Biochemist: The site on this target, a DUF192 domain-containing protein from Psychrobacter, has a loop arginine surrounded by antibody side chains. The binder is an Fv, and these are the sequences.

Target: MTKTVLGDLNLYKANSFLSRLKGLLFTKELKTNSCILIIPCGSVHTIGMRYAIHILFLSKNNTILAIKNNLKPNRFCLGPRATYKVVELSAESEEIPLDVIGKKFSEDQL

Starting Fv: VH: EVQLVQSGAEVKKPGASVKVSCKASGYTFTDGLISWVRQAPGQRLEWMGYIEIDSDDTKYNEKFTGRVTITRDTSASTAYMELSSLRSEDTAVYYCAREPLASGLKGKENEIYWGQGTLVTVSS VL: DIQMTQSPSSLSASVGDRVTITCRASQDVDRYLNWYQQKPGKAPKLLLYYASRLASGVPSRFSGSGSGTDYTLTISSLQPEDFATYFCQQDWTVPSTFGGGTKVEIK

The predicted pose of the binder on its target:
């Protein structure tokens, strides 16, 4: 469990190579208490996925730069400047509140 | 009040390097980005790169391909931009600008503030 | 790179006129678009950010609108101090890019 601004989450770490494979590796939807952290990463795709996701774009020091809720399967979304990490949650989770933009996603080193 | 004060004008020969300083005050220096932008006479503004002060992370415009280096000294609240292998077309006014890390938020701390500019003249 | 195309490149107007300047991005910039005023020999001055948010100390006669690729700066009633060059900037992705500017001149 990782303590985050969204609560305690089971965080699964991936690099951008594994992220490119995620349509093949993550055919099952994540649980609502879990997220995928992708480092380094500047963009998101949902190619080959069967569910929508919520996305946080993070700086190198975990500052939330932008949020994209409900990205549907077979889409692409480029992160804003300064993006270094991406966090993905199942869209079965509650939408990420926009008022957390500018806050740290986690005080833990990720 | 947020202020960015840049070093003075420079005259350089082709092939030389220039290093422009940008001293910040009136806010927490580690909060946000310092971007560098230049404007040649009669031309549009051209983004050169930024540094995220807290993390020391940098991004550069590919147009400058290895000629630009952006650094900072947090103890002096100062950012630097160094441009090497100068050419006559590098003659421009060089600006630093403080930007918030997360864009789109309300408040003075989320606005963009510019330095006064530094004229760099490259002539033989 | 995202190209920013601004129109018109110049215009002549009288004090009191409504002025509209447009900026088109070659790709969606998700409202990460800033507007600046620049006078000769001076640094740019932020007028609007995030497409429509008025910067501190900027008069309410300045307004911005738009989304996606198409953005507009409006000056509802031009004042003598508003004769300057205006330009947009997309700040969504690197490299950040600027419009070519619109020079607003006295008629």
């Amino acid at each position: 469990m990782t303590k985050t601004v969204l609560g305690d989450l089971n965080l699964y770490k991936a690099n951008s190579f594994l992220s490119r494979l995620k349509g093949l590796l993550f055919t099952k939807e994540l649980k609502t208490n879990s997220c995928i952290l992708i480092i380094p990463c500047g963009s998101v795709h949902t190619i080959g996925m069967r569910y929508a996701i919520h996305i946080l774009f993070l700086s190198k020091n975990n500052t939330i730069l932008a949020i994209k809720n409900n990205l549907k399967p077979n889409r692409f979304c480029l992160g804003p400047r300064a993006t270094y990490k991406v966090v993905e949650l199942s869209a079965e989770s509650e939408e990420i509140p926009l008022d957390v933009i500018g806050k740290k996603f986690s005080e833990d080193q990720l | 009040e947020v202020q960015l004060v840049q070093s003075g004008a420079e005259v350089k020969k082709p092939g030389a390097s220039v290093k422009v300083s940008c001293k910040a005050s009136g806010y927490t220096f580690t909060d946000g980005l310092i971007s560098w932008v230049r404007q040649a006479p009669g031309q549009r503004l051209e983004w050169m790169g930024y540094i995220e002060i807290d993390s020391d992370d940098t991004k550069y415009n590919e147009k400058f391909t290895g000629r630009v280096t952006i650094t900072r000294d947090t103890s002096a609240s100062t950012a630097y931009m160094e441009l090497s292998s100068l050419r006559s077309e590098d003659t421009a006014v060089y600006y630093c600008a403080r930007e918030p890390l997360a864009s789109g938020l309300k408040g003075k701390e989320n606005e963009i503030y510019w330095g006064q500019g530094t004229l760099v003249t490259v002539s033989s | 790179d995202i190209q920013m195309t601004q129109s018109p490149s110049s215009l002549s107007a009288s004090v009191g006129d409504r002025v509209t300047i447009t900026c088109r991005a070659s790709q969606d910039v998700d409202r990460y678009l800033n507007w600046y005023q620049q006078k000769p020999g001076k640094a740019p001055k932020l007028l609007l950010y995030y497409a429509s948010r008025l910067a501190s100390g900027v008069p309410s006669r300045f307004s911005g609108s738009g989304s996606g690729t198409d953005y507009t700066l409006t000056i509802s009633s031009l004042q003598p101090e508003d004769f300057a060059t205006y330009f947009c900037q997309q700040d969504w992705t690197v490299p950040s890019t600027f419009g070519g500017g619109t020079k607003v001149e006295i008629k």

Structural biologist: That is Arg81. Every structure here is modelled, and every effect on binding is a computed judgement of the interface, not a measurement. Numbering runs sequentially along each chain; H: and L: mark the antibody's heavy and light chains, and unprefixed residues are the target's.

At the start, Arg81 forms salt bridges with H:Glu99 and L:Asp91, and a backbone-to-backbone hydrogen bond with L:Trp92. CDR-H2 meets Lys60, Asn61 and Ala82, while CDR-H3 lies against Ser59, Thr63, Leu65 and Ile101.

Biochemist: H:Asp54 in CDR-H2 hydrogen-bonds to Asn61, and L:Ser96 in CDR-L3 has no stable contact. Is H:Asp54Glu/L:Ser96Asp deleterious to binding?

Structural biologist: Yes, it is predicted to be deleterious, so the parent stays. The mutant cannot be placed reliably on the target, which leaves no contacts to read. One mutation lengthens an acid and the other adds a charge, and this pair alone cannot tell us which matters.

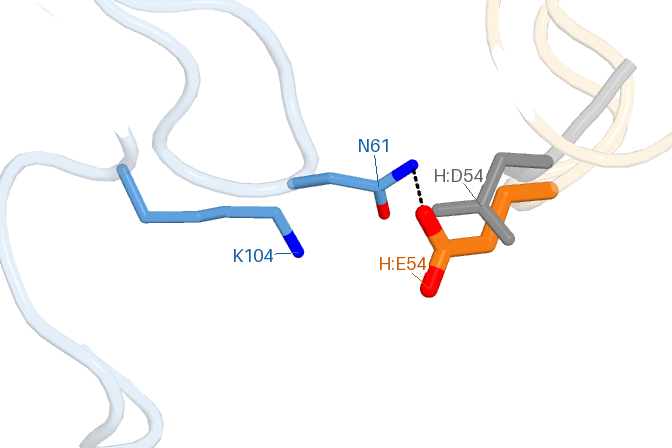
H:Asp54Glu beside Asn61 and Lys104, with the old side chain in gray, the new one in orange and target residues in blue. Throughout, dashed lines are the polar contacts of just the one model drawn; only those that persist from model to model count as bonds in the text.

Biochemist: In CDR-H3, H:Gly104 makes no lasting contact, while L:Asp91 packs and pairs with Arg81. Give me a call on H:Gly104Gln/L:Asp91Ser: keep, cut, or indifferent?

Structural biologist: Keep; predicted binding improves, and this becomes the parent. The glutamine rests on Ile101, and L:Tyr32 now meets Pro80. The serine only grazes Arg81, the backbone hydrogen bonds from H:Pro100 and H:Leu101 to Arg81 drop out, and L:Thr93 leaves Leu78. The added packing may outweigh those losses, though neither mutation can take the credit alone.

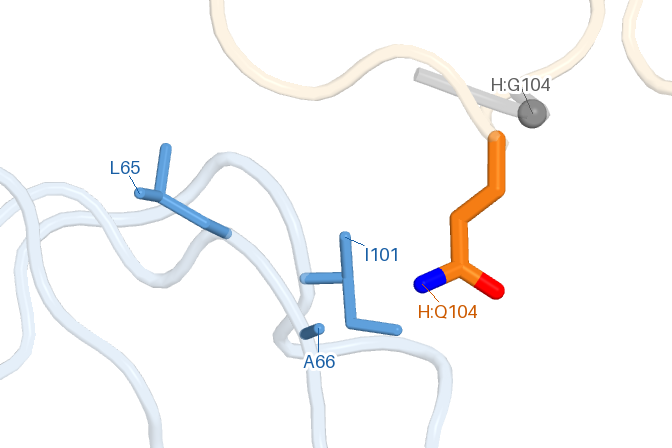
H:Gly104Gln with the target's Leu65, Ala66 and Ile101.

Biochemist: H:Tyr50 hydrogen-bonds to the Ala82 backbone, and H:Asp54 to Asn61. Is complex formation favoured or disfavoured by H:Tyr50Arg/H:Asp54Tyr?

Structural biologist: Strongly disfavoured in the prediction, and no trustworthy pose emerges. Both hydrogen-bonding side chains are replaced at once. Adding a positive charge and removing a negative one also seems a poor match for a surface bearing Lys60 and Arg81.

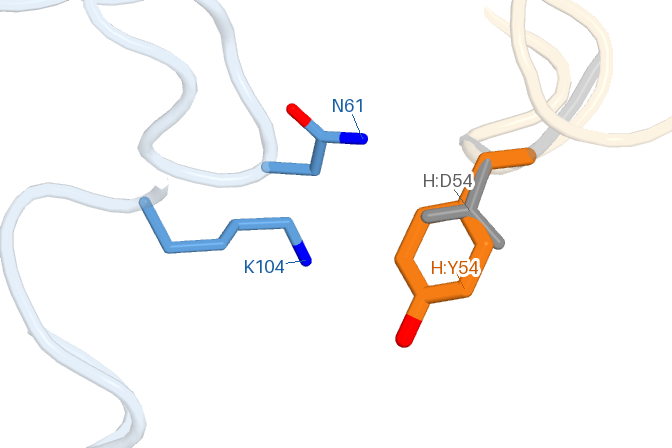
H:Asp54Tyr near Asn61 and Lys104, with the mutant laid onto the parent's pose.

Biochemist: H:Glu52 just brushes Asn61, and L:Thr93 does the same to Arg81. Does H:Glu52Asn/L:Thr93Tyr strengthen the hold on the target?

Structural biologist: No, predicted binding gets much weaker, again without a dependable pose. Such light contacts do not explain so large a drop. Losing an acid near a basic patch could matter, as could crowding CDR-L3 with a ring.

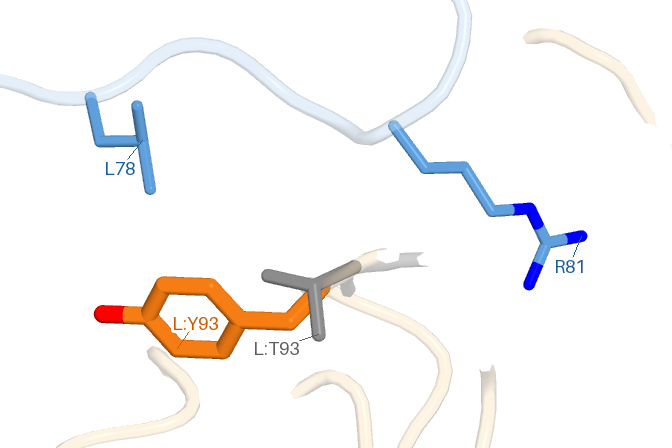
L:Thr93Tyr with Leu78 and Arg81.

Biochemist: H:Thr58, in CDR-H2, has no steady contact with the target. Is H:Thr58Pro deleterious?

Structural biologist: Yes, severely so by the prediction, and the pose becomes uncertain. Proline removes a backbone NH and restricts the chain, so I suspect it distorts the segment that presents H:Asp57 to Lys60. A residue can matter without touching the target.

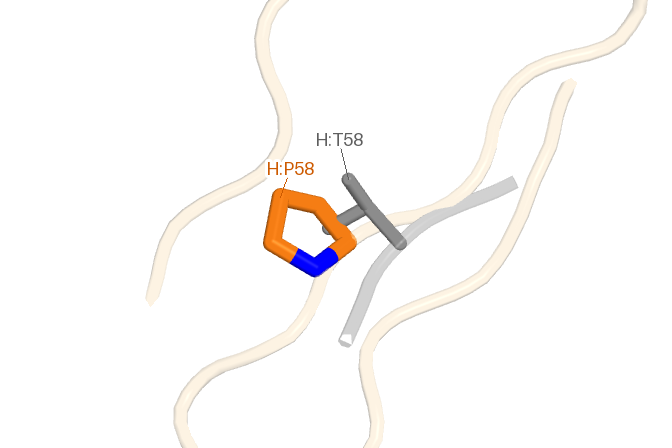
H:Thr58Pro, with the mutant laid onto the parent's pose and no target residue close enough to draw.

Biochemist: H:Ser55 sits against Lys60, and H:Ser103 now scarcely reaches Arg81. Keep, cut, or indifferent on H:Ser55Val/H:Ser103Pro?

Structural biologist: Keep; modelled binding improves, and both mutations pass into the parent. The valine packs on Lys60 and Asn61, plausibly because its methyl groups suit the hydrocarbon stretches of those side chains. The proline makes no lasting contact but might steady CDR-H3. Their contributions cannot be separated.

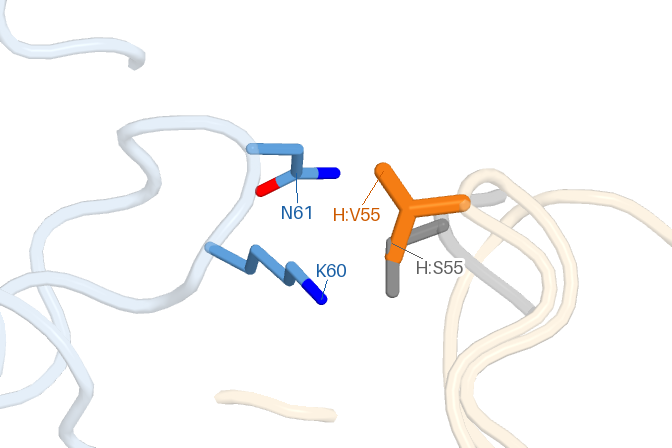
H:Ser55Val with Lys60 and Asn61.

Biochemist: L:Tyr32 in CDR-L1 lies against Pro80, and L:Ser91 grazes Arg81. Is the complex favoured or disfavoured by L:Tyr32Ile/L:Ser91Val?

Structural biologist: Heavily disfavoured, as computed. The isoleucine loses Pro80, and the valine gets no better grip on Arg81. Packing appears elsewhere, H:Tyr50 on Arg81, H:Ala102 on Leu65 and H:Leu105 on Gly102, without making up for it. Aromatic rings stack well on proline, so the missing tyrosine is my suspect, although the valine may contribute.

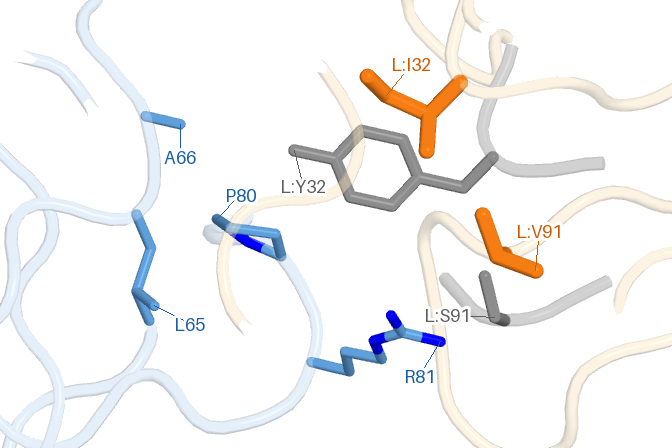
L:Tyr32Ile/L:Ser91Val with Leu65, Ala66, Pro80 and Arg81.

Biochemist: In this parent, H:Gln104 hydrogen-bonds to the Leu65 backbone and packs on Ile101, while L:Thr93 skims Arg81. Does H:Gln104Leu/L:Thr93Ile strengthen binding?

Structural biologist: No, predicted binding stays roughly where it was, and the parent stands. The leucine moves to Gly102, and the isoleucine only skims Gly79 and Arg81. L:Tyr32 leaves Pro80 and takes over the bond to the Leu65 backbone. H:Ala102 gains Leu65 and H:Pro103 gains Ile101, while H:Leu105 loses Ile101 and H:Val55 loses Asn61. It looks like an even trade.

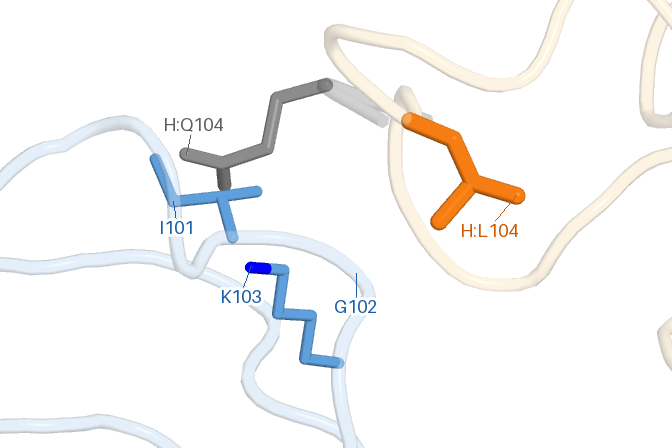
H:Gln104Leu with the target's Ile101, Gly102 and Lys103, the parent being laid onto the mutant's pose.

Biochemist: H:Asp54 still bonds to Asn61, and H:Pro100 in CDR-H3 lightly touches Arg81. Is H:Asp54Glu/H:Pro100Tyr deleterious?

Structural biologist: Yes, the predicted loss is large. The glutamate looks comfortable: it keeps the Asn61 hydrogen bond, packs on that residue and reaches Lys104 for a salt bridge. The tyrosine finds no stable contact. I infer that the proline helps shape CDR-H3, next to the H:Glu99 that pairs with Arg81.

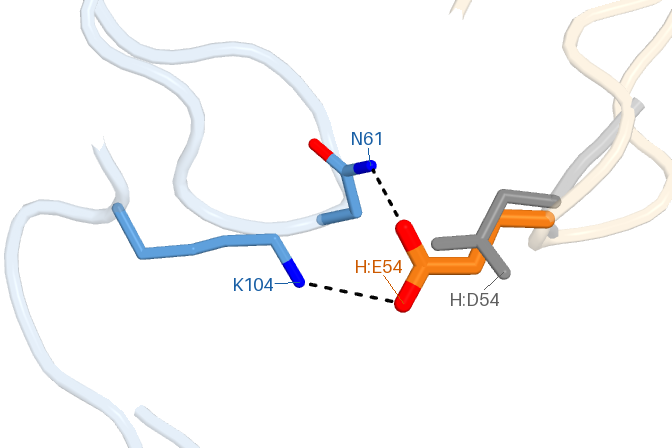
H:Asp54Glu with the target's Asn61 and Lys104.

Biochemist: H:Tyr50 is only lightly in touch with Arg81 and Ala82 here, and H:Leu101 packs on Thr63. What is your call on H:Tyr50Pro/H:Leu101Val?

Structural biologist: Cut; predicted binding worsens sharply, with no credible pose. Proline could disrupt the strand leading into CDR-H2, and valine may be too short to reach Thr63. Either would be a reasonable cause.

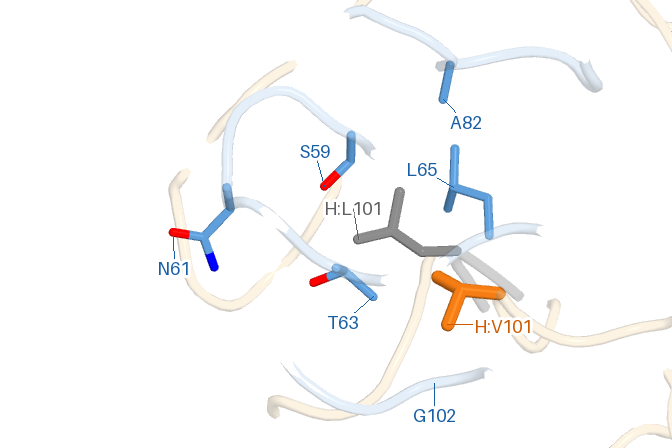
H:Leu101Val with Ser59, Asn61, Thr63, Leu65, Ala82 and Gly102.

Biochemist: H:Leu33 in CDR-H1 and L:Val94 in CDR-L3 both sit at the fringe of Arg81. Is complex formation favoured by H:Leu33Thr/L:Val94Thr?

Structural biologist: It is predicted to be markedly disfavoured. Both threonines remain at that fringe. Arg81 gains packing from H:Tyr50 and a hydrogen bond from the L:Ser91 backbone, and L:Tyr32 replaces H:Gln104 in bonding to the Leu65 backbone. H:Val55 loses Asn61, and H:Leu105 loses Ile101. That shuffle hardly explains the drop; perhaps the arginine's surroundings need nonpolar walls.

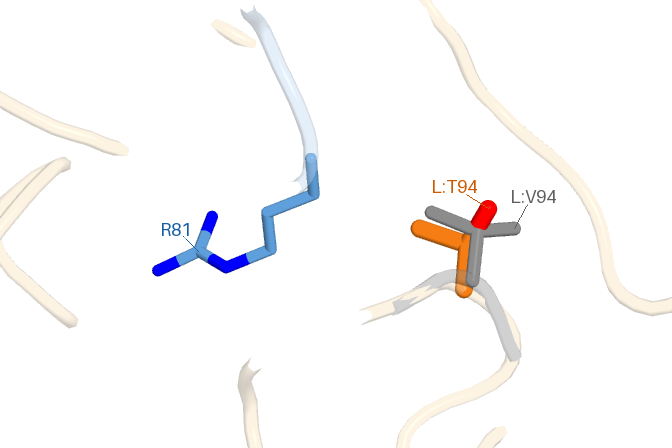
L:Val94Thr beside Arg81, with the parent laid onto the mutant's pose.

Biochemist: L:Trp92 covers Leu78, Gly79 and Pro80, and its backbone bonds to that of Arg81. Does L:Trp92Phe strengthen the hold?

Structural biologist: Yes, it strengthens predicted binding and gives us a new parent. The phenylalanine keeps all those interactions, so the contacts do not reveal why. The smaller ring may simply fit this loop more easily. As a lone mutation, it does earn the credit.

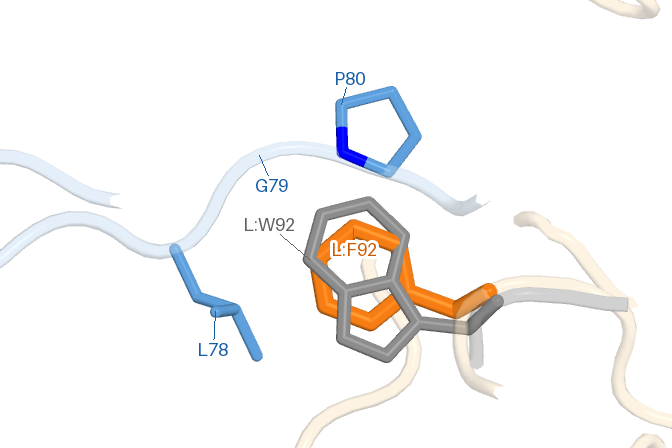
L:Trp92Phe with Leu78, Gly79 and Pro80.

Biochemist: Take H:Asp54, on Asn61 as before, and L:Asp30 in CDR-L1, which has no steady contact. Is H:Asp54Glu/L:Asp30Ser deleterious?

Structural biologist: No, it is predicted to be neutral, and the parent is retained. The glutamate again holds Asn61 and pairs with Lys104, while the serine stays clear of the target. An exposed salt bridge often gains little, since both charges give up water and both side chains lose freedom.

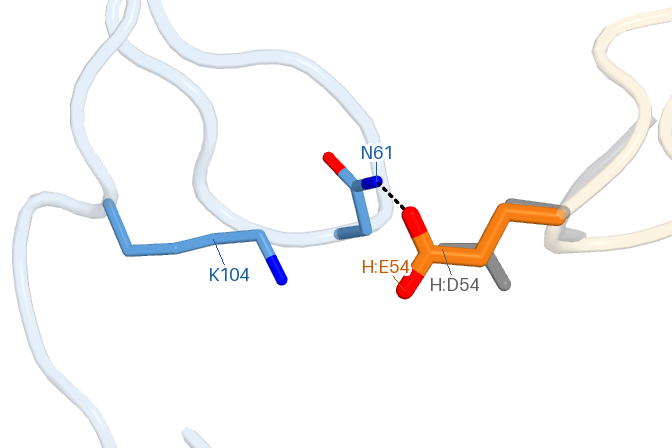
H:Asp54Glu alongside Asn61 and Lys104 of the target.

Biochemist: L:Tyr32 rests on Pro80 in this parent too. Keep, cut, or indifferent on L:Tyr32Leu?

Structural biologist: Cut; computed binding is far worse. The leucine hardly reaches Pro80. This isolates the position and agrees with the isoleucine mutant: hydrophobicity alone seems insufficient. The ring may matter, or the hydroxyl, since the tyrosine bonds to the Leu65 backbone in some mutants.

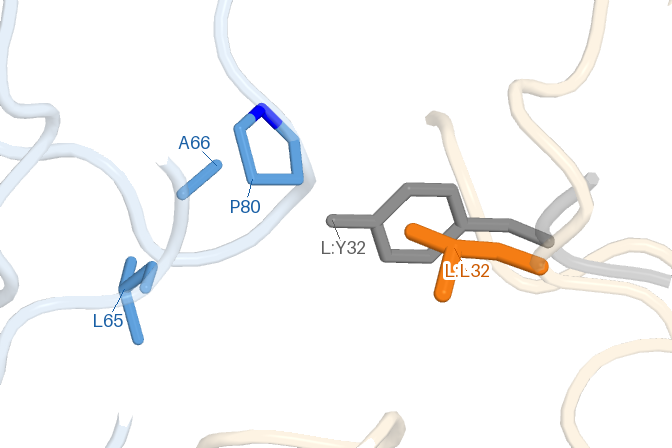
L:Tyr32Leu with Leu65, Ala66 and Pro80.

Biochemist: H:Leu33 now packs on Arg81, and L:Tyr32 on Pro80. Is the complex favoured or disfavoured by H:Leu33Tyr/L:Tyr32Lys?

Structural biologist: Greatly disfavoured in the prediction, with no reliable pose. Losing the light-chain tyrosine could be enough, given the leucine result. A ring at H:33 might also crowd Arg81, but this mutant cannot establish that.

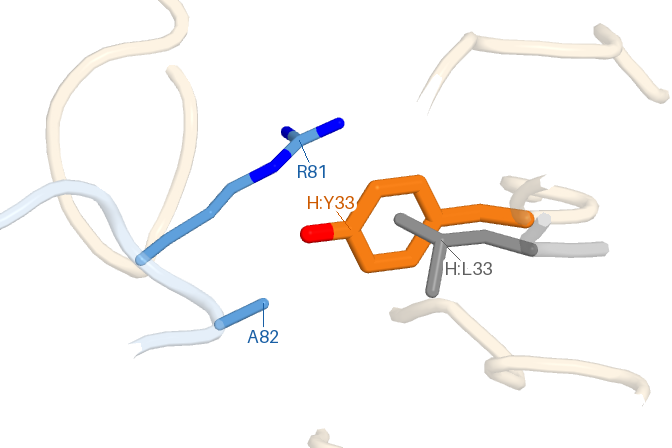
H:Leu33Tyr with Arg81 and Ala82.

Biochemist: H:Asp54 has its Asn61 bond, and L:Thr93 just brushes Leu78. Does H:Asp54Glu/L:Thr93Ile strengthen binding?

Structural biologist: No, modelled binding is about unchanged, so neither is adopted. The glutamate repeats its contacts with Asn61 and Lys104, and the isoleucine still only brushes Leu78. Glutamate thus appears tolerated, which points to L:Ser96Asp and H:Pro100Tyr as the likelier causes of the earlier losses, although those mutants had different parents.

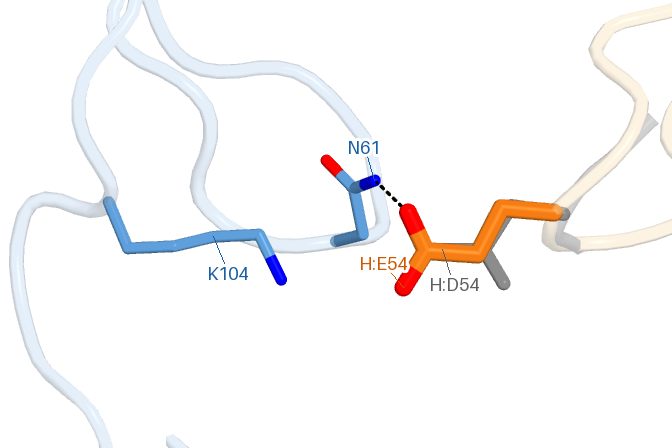
H:Asp54Glu shown with Asn61 and Lys104.

Biochemist: Which design comes out best overall?

Structural biologist: The one carrying H:Ser55Val/H:Ser103Pro/H:Gly104Gln/L:Asp91Ser/L:Trp92Phe. It is predicted to bind far better than the starting Fv, with a confidently modelled interface.

Its sequence is: VH: EVQLVQSGAEVKKPGASVKVSCKASGYTFTDGLISWVRQAPGQRLEWMGYIEIDVDDTKYNEKFTGRVTITRDTSASTAYMELSSLRSEDTAVYYCAREPLAPQLKGKENEIYWGQGTLVTVSS VL: DIQMTQSPSSLSASVGDRVTITCRASQDVDRYLNWYQQKPGKAPKLLLYYASRLASGVPSRFSGSGSGTDYTLTISSLQPEDFATYFCQQSFTVPSTFGGGTKVEIK

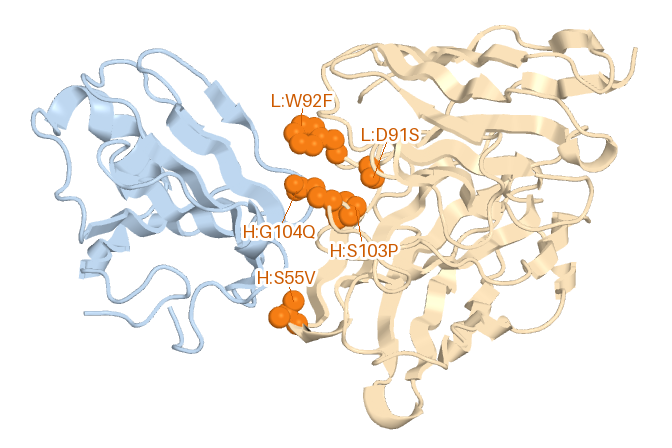
The whole final complex, with the target in pale blue, the binder in pale orange and side chains that differ from the start as orange spheres.

Biochemist: So what does this target want from a binder?

Structural biologist: The predictions favour holding Arg81 with one acid, H:Glu99, nonpolar packing from H:Leu33, and backbone hydrogen bonds from H:Pro100 and L:Phe92. The second acid, at L:91, appears dispensable. The stretch from Leu78 to Pro80 suits aromatic rings, with phenylalanine preferred to tryptophan at L:92 and tyrosine kept at L:32.

In CDR-H3, H:Leu101 covers Thr63 and Leu65, H:Leu105 covers Ile101, and H:Gln104 links Ile101 to the Leu65 backbone, though leucine there appears tolerable. In CDR-H2, the favoured arrangement has H:Tyr50 bonding to the Ala82 backbone, either acid at H:54 for Asn61, and H:Val55 and H:Asp57 against Lys60.

The clearest things to avoid are an aliphatic residue at L:32 and proline at H:58. On the weaker evidence of paired mutations, I would also avoid replacing H:Tyr50 or H:Pro100, or making the nonpolar residues around Arg81 polar. Extra contacts, even a new salt bridge, do not by themselves mean better predicted binding.